Interviewer: A tyrosine in a short helix stands out at this site on the Trm112 family protein from Aeropyrum. We start with an 86-residue minibinder.

The target is: MVRYYHIEMLACPECRNPRLILYVVREKRGAMPPQPERLKCRRWCYLFDRPASTVPLSTCVSSCVERDIEEGVLVCPACGRWYPIVEGIPVMMDDKYRDPERDREIASRLAGHVPEWVKLRAVAPVPLEPREAGEG

The starting binder is: NKKFIKNIKKLKKIIDDFIKKGKLTEKQKKQLKELAKEAIFDFLFWLILMSVILGLKQMKKIKKSEEDKKFFDELLKDLKKNEPIQ

Predicted starting complex, target first:
């Protein structure tokens, strides 16, 4: 299962942006990893949404490293593509491998569980908010 | 690192062929099982492989045979059971 400290390993498969937006819909507590002191993030803390250098390691160990992300969404702020986290796995497929019908089904389930500011950014390849778009 | 890149390339070839032909060959099923064994030792590769298999299983534009649906379900079950320790 993916955890908050794994997210900085990921980049947008389309535009290679290494800084994603993470929104977590559901999480559960998992086991303490074997060497939690080695899990200090290098760039970004996705739990607190701030630079990793601003978060003490003791806070990571006490508040972060046991959290399993079960359901959520990753959004690339550069290109607006979104990638669901399904059963603890981020499904990071570029456009070549995306399926619009499947994406609409996922979007319809997620839209009621994610805030408006996420939906406004998650626009490609199929908008996360299923809209007729006033005009389209 | 060289092993990781080699495995990613193998995986991409299997994906591209599956999308084009709509079926897995017995050779490709064997290749995916071998990649799953190697994924036990590399969490990032395990995550990529899980992502790909979930994506292919959920893909609607490819009409999958019952044999291939069953293969994907069995492979995902085995991968989840053998998640690498971080």
């Amino acid at each position: 299962m993916v955890r908050y400290y794994h997210i900085e390993m990921l980049a947008c498969p389309e535009c290679r942006n290494p800084r994603l937006i993470l929104y977590v819909v559901r999480e559960k507590r998992g086991a303490m990893p074997p060497q939690p002191e080695r899990l200090k993030c290098r760039r970004w803390c996705y739990l607190f949404d701030r630079p990793a250098s601003t978060v003490p390691l003791s806070t990571c160990v006490s508040s972060c490293v046991e959290r399993d992300i079960e359901e959520g969404v990753l959004v690339c702020p550069a290109c607006g593509r979104w990638y669901p986290i399904v059963e603890g796995i981020p499904v990071m497929m570029d456009d070549k491998y995306r399926d619009p019908e499947r994406d609409r089904e996922i979007a319809s389930r997620l839209a009621g569980h994610v805030p408006e500011w996420v939906k406004l950014r998650a626009v490609a390849p199929v908008p996360l908010e299923p809209r007729e778009a006033g005009e389209g | 690192n060289k092993k990781f890149i080699k495995n990613i390339k193998k995986l991409k070839k299997i994906i591209d062929d599956f999308i084009k032909k709509g079926k897995l060959t017995e050779k490709q099923k064997k290749q995916l099982k071998e990649l799953a064994k190697e994924a036990i030792f590399d969490f990032l590769f395990w995550l990529i492989l899980m992502s790909v298999i979930l994506g292919l299983k959920q893909m609607k534009k490819i009409k999958k045979s019952e044999e291939d649906k069953k293969f994907f379900d069995e492979l995902l079950k085995d991968l989840k059971k053998n998640e690498p320790i971080q």

How do they meet?

Designer: That tyrosine, the target's Tyr97, lies against the binder's first helix and the loop after its third. The third helix covers the target's His6, Met9 and Ile89 to Met92. Every structure here, and every gain, loss or tie, is computed rather than measured.

Interviewer: Substitutions are in the binder, and the residues they contact are the target's. Take Gln58→Glu with Glu83→Asp. Gln58, in the third helix, rests on Arg102, while loop residue Glu83 hydrogen-bonds to the Met1 backbone.

Designer: Predicted binding is reduced. Glu58 makes a salt bridge with Arg102 and Asp83 keeps the hydrogen bond, but the binder's Trp46 leaves Ile89 and its Ser51 loses the Pro90 backbone. Those losses may outweigh the charge pair.

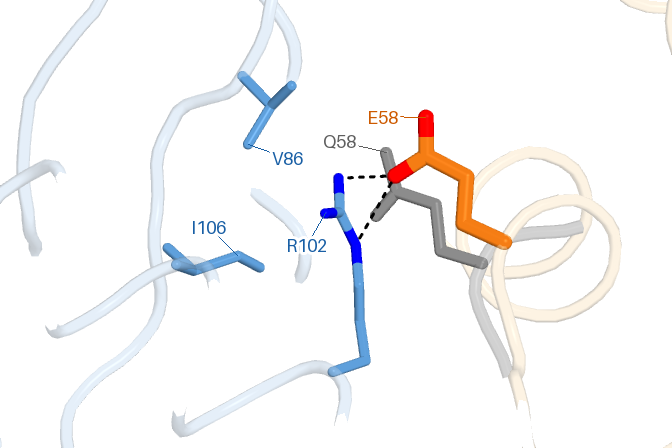
Gln58→Glu near Val86, Arg102 and Ile106, with the old side chain gray, the new one orange and target residues blue. Each close-up shows one of several predicted models, with close polar atoms joined by dashes; the text counts only contacts that most of the models share.

Interviewer: What about Leu44→Tyr with Met59→Trp? Leu44, in the third helix, touches Met9, and loop residue Met59 lies against Tyr97 and Asp99.

Designer: Computed binding goes down sharply. Tyr44 still reaches Met9, but Trp59 loses Tyr97, and the binder's Lys60 slips off Arg102. Either ring may be too bulky.

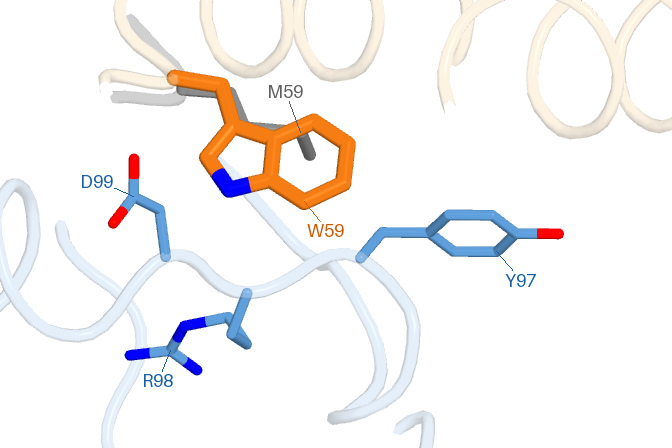
Met59→Trp beside the target's Tyr97, Arg98 and Asp99.

Interviewer: And Lys61→Arg with Gln86→Asn, both in loops? Lys61 hydrogen-bonds to the Arg98 backbone and, through its own backbone, to Asp99. Gln86 only grazes His6, Pro33 and Pro34.

Designer: Predicted binding is improved, and this mutant becomes the running best. Arg61 adds a hydrogen bond to the Lys96 backbone, while Asn86 stays peripheral. Arginine's branched tip suits neighbouring carbonyls, a plausible explanation, though neither substitution is tested alone.

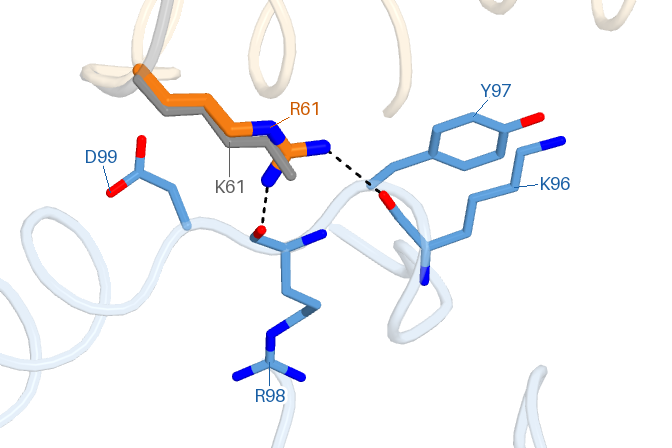
Lys61→Arg with target residues Lys96 through Asp99.

Interviewer: Consider Phe43→Asn with Lys60→Leu. Phe43, in the third helix, covers His6. Lys60 lies along Asp99, Glu101 and Arg102, bonds to Asp99 through its backbone and pairs with Glu105.

Designer: The effect is predicted to be strongly negative, and no reliable bound arrangement emerges. Losing a nonpolar surface at His6 and a positive charge among acidic residues could each contribute.

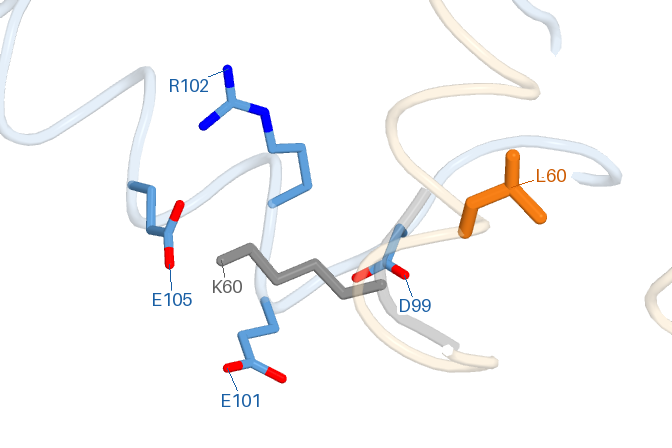
Lys60→Leu overlaid on the earlier pose, near Asp99, Glu101, Arg102 and Glu105.

Interviewer: How about Ser51→Val with Met59→Asn? Ser51, midway along the third helix, hydrogen-bonds to the backbone of Pro90 and Met92, and Met59 meets Tyr97 and Asp99.

Designer: This mutant is predicted to bind far worse, and its placement is uncertain. Valine has no hydroxyl for those bonds, and asparagine probably offers Tyr97 less to pack against.

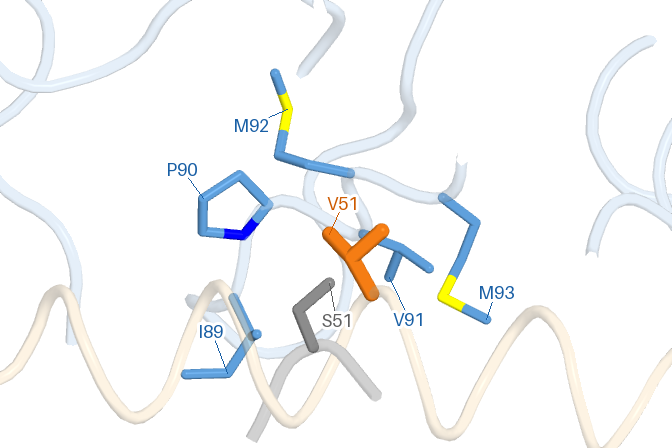
Ser51→Val superimposed on the earlier pose, beside Ile89 through Met93.

Interviewer: Then Ile15→Met with Asn86→Glu? Ile15, in the first helix, touches Tyr97, and Asn86 brushes Tyr5, His6 and Pro34.

Designer: Computed binding goes up, and both substitutions join the running best. Met15 reaches Met93 as well as Tyr97, whereas Glu86 makes no lasting contact. Methionine's longer, flexible chain is the likelier contributor.

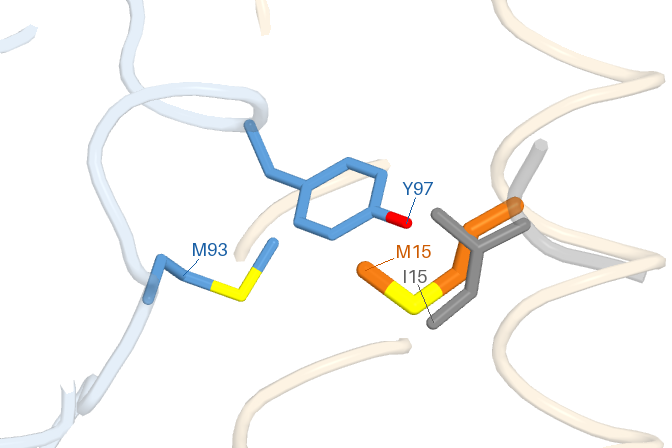
Ile15→Met beside the target's Met93 and Tyr97.

Interviewer: What of Lys60→Arg with Glu83→Gln? Lys60 has its salt bridge to Glu105, and Glu83 its bond to the Met1 backbone.

Designer: Predicted binding is essentially unchanged, so the running best stays. Both replacements preserve their contacts, although the binder's Leu47 leaves Val2. Either long, positive side chain seems to serve at 60.

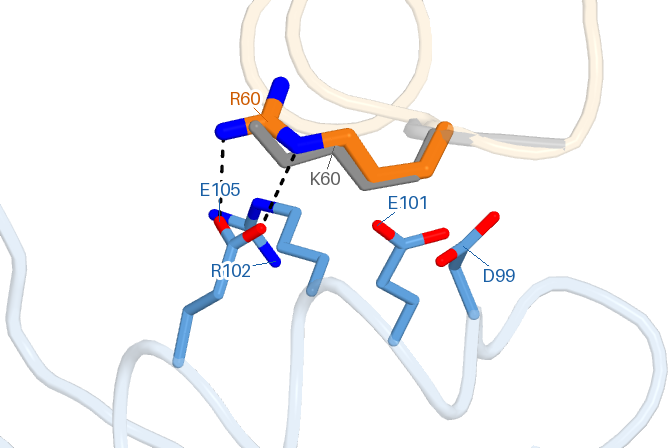
Lys60→Arg among Asp99, Glu101, Arg102 and Glu105.

Interviewer: Take Met15→Trp with Ile85→Met. Met15 spans Met93 and Tyr97, and Ile85, in the binder's tail, rests on Pro34.

Designer: The pair is predicted to be very harmful. Trp15 keeps both partners, Met85 has no stable contact, and the binder's Glu86 now bonds to His6. Crowding at 15 or the loosened tail could be responsible.

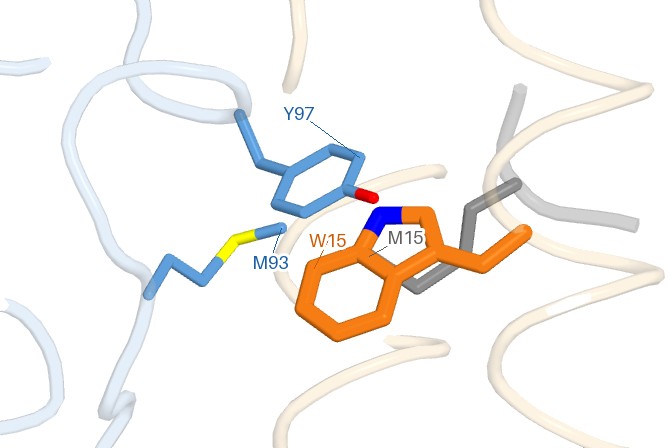
Met15→Trp against Met93 and Tyr97.

Interviewer: And Met15→Leu with Gln58→Glu? Met15 has those same partners, while Gln58 now both touches and hydrogen-bonds to Arg102.

Designer: Together they are predicted to be harmless, without displacing the running best. Leu15 holds Tyr97 but loses Met93, Glu58 forms its salt bridge, and the binder's Glu86 picks up His6. Gains and losses may cancel.

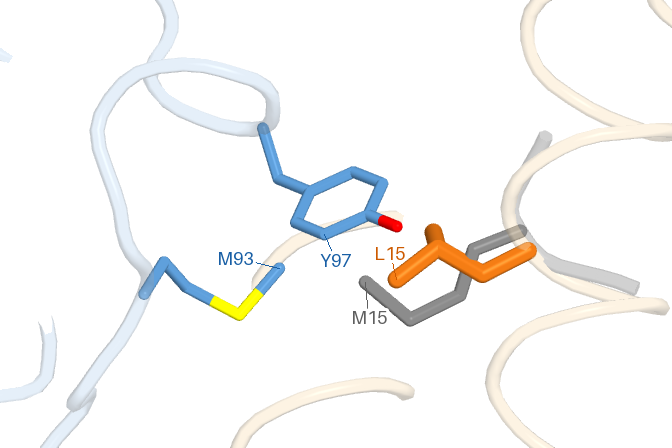
Met15→Leu next to Met93 and Tyr97.

Interviewer: What about Asp16→Glu with Met59→Phe? Asp16, in the first helix, pairs with Lys96 and hydrogen-bonds to Tyr97. Met59 touches Tyr97 and Asp99.

Designer: Predicted binding is greatly reduced. Yet Glu16 keeps the same interactions and Phe59 even adds Arg98, so the contacts do not explain it.

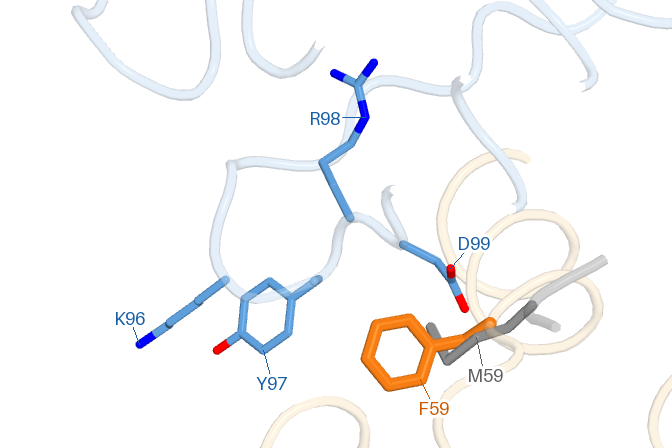
Met59→Phe with target residues Lys96 through Asp99.

Interviewer: Suppose we combine Met50→Tyr and Met59→His. Met50, in the third helix, sits on Ile89, with Met59 still against Tyr97 and Asp99.

Designer: That mutant is predicted to bind worse. Tyr50 retains Ile89, but His59 loses Tyr97. The binder's Met15 also leaves Met93 and its Arg61 releases Lys96, suggesting that the whole grip around the tyrosine loosens.

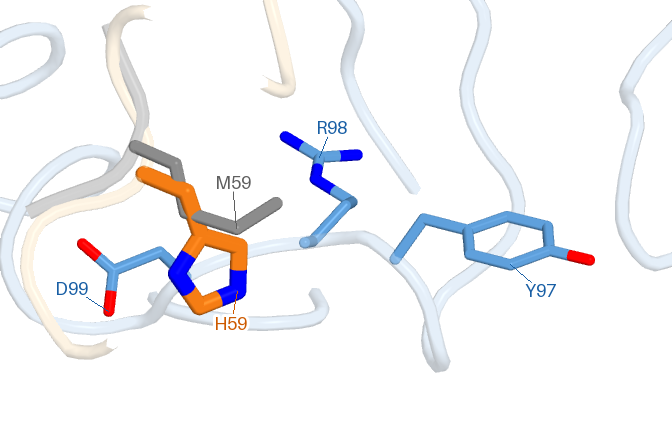
Met59→His near Tyr97, Arg98 and Asp99.

Interviewer: How do Leu44→Phe and Leu47→Lys fare? Leu44 touches Met9, and Leu47, a turn along, touches Val2 and Pro90.

Designer: Computed binding goes down steeply, with no dependable docked structure. Burying lysine's charge in a nonpolar patch is a likely cost, though the larger ring at 44 may share the blame.

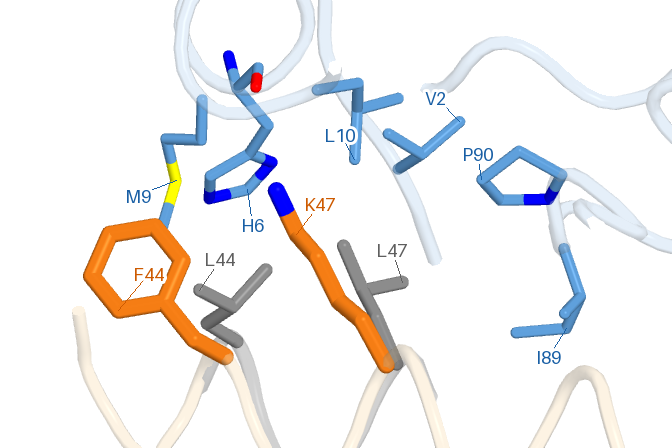
Leu47→Lys and Leu44→Phe placed on the earlier pose, near Val2, His6, Met9, Leu10, Ile89 and Pro90.

Interviewer: And Gln58→Glu with Glu83→Trp? The old residues hydrogen-bond to Arg102 and the Met1 backbone, respectively.

Designer: The predicted effect is negative. Glu58 again pairs with Arg102, Trp83 merely leans on Met1, and the binder's Leu54 takes over Ile89 from Trp46. The lost hydrogen bond may matter, but Asp83 keeps it in a mutant that also falls behind, so it is unlikely to be the whole story.

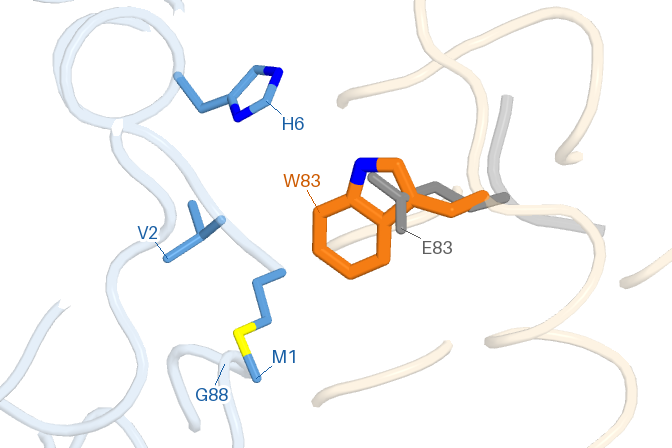
Glu83→Trp near the target's Met1, Val2, His6 and Gly88.

Interviewer: Consider Phe43→Met with Leu54→Gln, both in the third helix. Phe43 covers His6, and Leu54 now rests on Val86.

Designer: The combination is predicted to be helpful and becomes the running best. Met43 spans His6 and Met9, while Gln54 lies on Ile89 and Val91. The binder's Trp46 shifts from Ile89 to His6, Leu47 trades Val2 for His6 and Met9, and Leu44 leaves Met9. The helix seems to settle more snugly, though the credit cannot be divided.

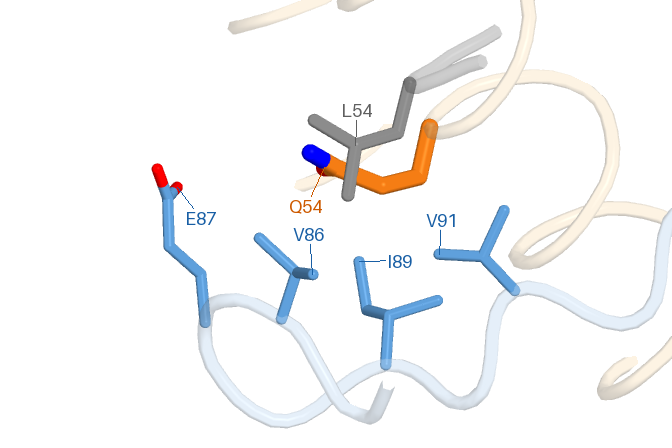
Leu54→Gln among Val86, Glu87, Ile89 and Val91.

Interviewer: What about Met59→Arg with Lys60→Met? Met59 rests on Tyr97, and Lys60 engages Asp99, Glu101, Arg102 and Glu105.

Designer: Predicted binding is reduced. Arg59 bonds to the backbone of Tyr97 and Arg98 instead of packing on the tyrosine, and Met60 only skims Arg102. The new bonds probably cannot replace that packing and the Glu105 salt bridge.

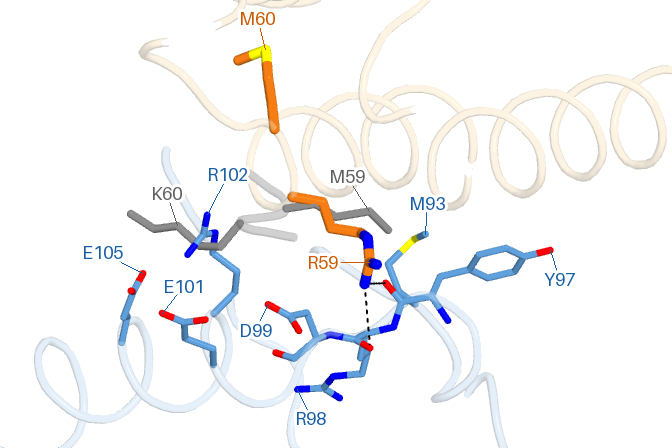
Met59→Arg and Lys60→Met near Met93, Tyr97, Arg98, Asp99, Glu101, Arg102 and Glu105.

Interviewer: Take Ser51→Trp with Lys80→Phe. Ser51 bonds to the backbone of Pro90 and Met92. Lys80, in the fourth helix, bonds to the Glu87 backbone and touches Ile89.

Designer: The predicted effect is heavily negative, leaving no trustworthy pose. Both substitutions remove groups that bond to the target's backbone, and tryptophan probably cannot fit where serine sits.

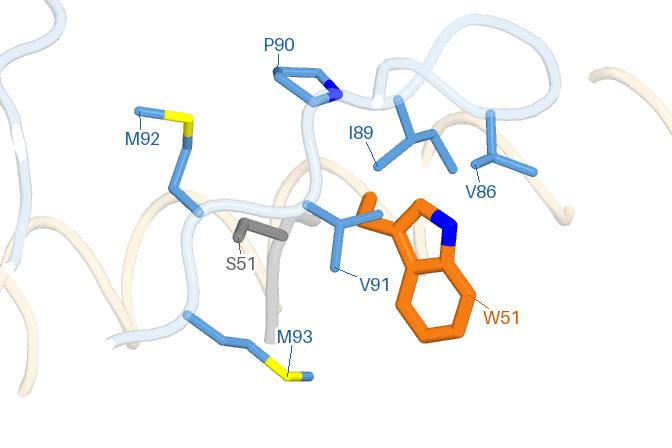
Ser51→Trp overlaid on the earlier pose, beside Val86 and Ile89 through Met93.

Interviewer: And Asp16→Leu with Lys57→Asn? Asp16 holds Lys96 and Tyr97, while Lys57, in the third helix, pairs with Glu87.

Designer: Computed binding goes down. Leu16 still touches Tyr97 but without the hydrogen bond, and Asn57 has no consistent partner. Losing the salt bridges to Lys96 and Glu87 is a plausible cause.

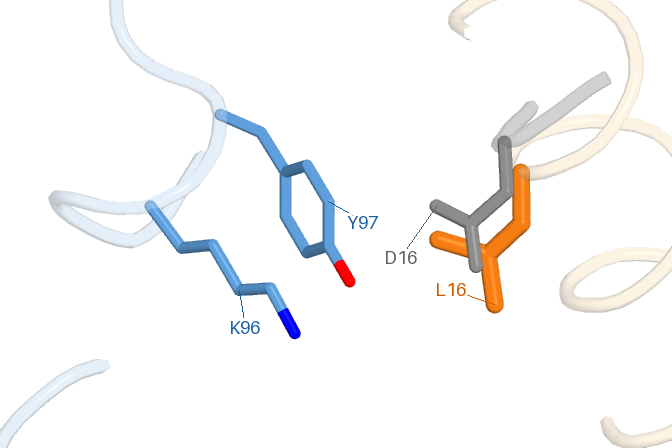
Asp16→Leu beside Lys96 and Tyr97.

Interviewer: How about Leu47→Ala with Met50→Ile? Leu47 now nestles against His6, Met9 and Leu10, while Met50 hardly reaches Ile89.

Designer: This mutant is predicted to bind much worse. Ile50 does pack against Ile89, but Ala47 only brushes Leu10, probably leaving a hollow in the interface.

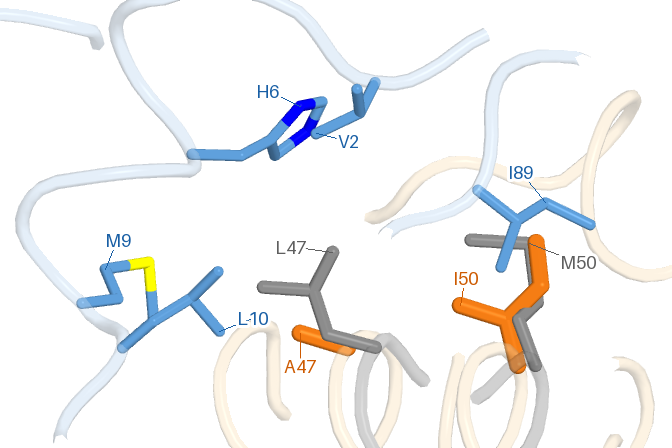
Leu47→Ala and Met50→Ile near Val2, His6, Met9, Leu10 and Ile89.

Interviewer: Which design comes out best overall?

Designer: The one carrying Ile15→Met, Phe43→Met, Leu54→Gln, Lys61→Arg and Gln86→Glu, reached by way of asparagine. It is predicted to bind far better than the start, with a confidently modelled interface.

Its sequence is: NKKFIKNIKKLKKIMDDFIKKGKLTEKQKKQLKELAKEAIFDMLFWLILMSVIQGLKQMKRIKKSEEDKKFFDELLKDLKKNEPIE

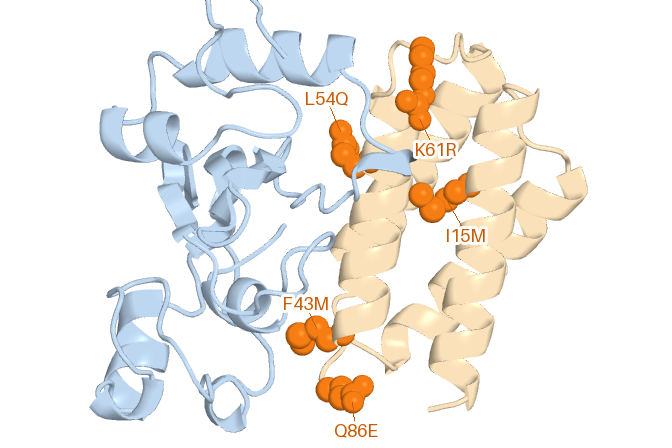
The final complex, target pale blue and binder pale orange, with side chains that differ from the start as orange spheres.

Interviewer: So what does this target want from a binder?

Designer: The predictions favor flexible, nonpolar packing on two patches. The binder's Met15, Ile19 and Met59 surround the target's Tyr97, while its Met43, Trp46 and Leu47 cover the patch formed by His6, Met9 and Leu10. Between them, they favor a small hydroxyl at binder position 51 for the backbone of Pro90 and Met92, with Gln54 lying over Ile89 and Val91.

Around the edge, they favor the binder's Asp16 facing Lys96, Lys57 facing Glu87, lysine or arginine at 60 facing Glu105, and Arg61 reaching the backbone of Lys96 and Arg98.

Since substitutions come in pairs, individual blame is tentative. Still, the predictions argue against rings or polar replacements at 59, rings at 44, charge or a tiny side chain at 47, losing serine at 51 and removing the charge at 60. An extra salt bridge from 58 to the target's Arg102 brings no predicted gain in any pairing tried.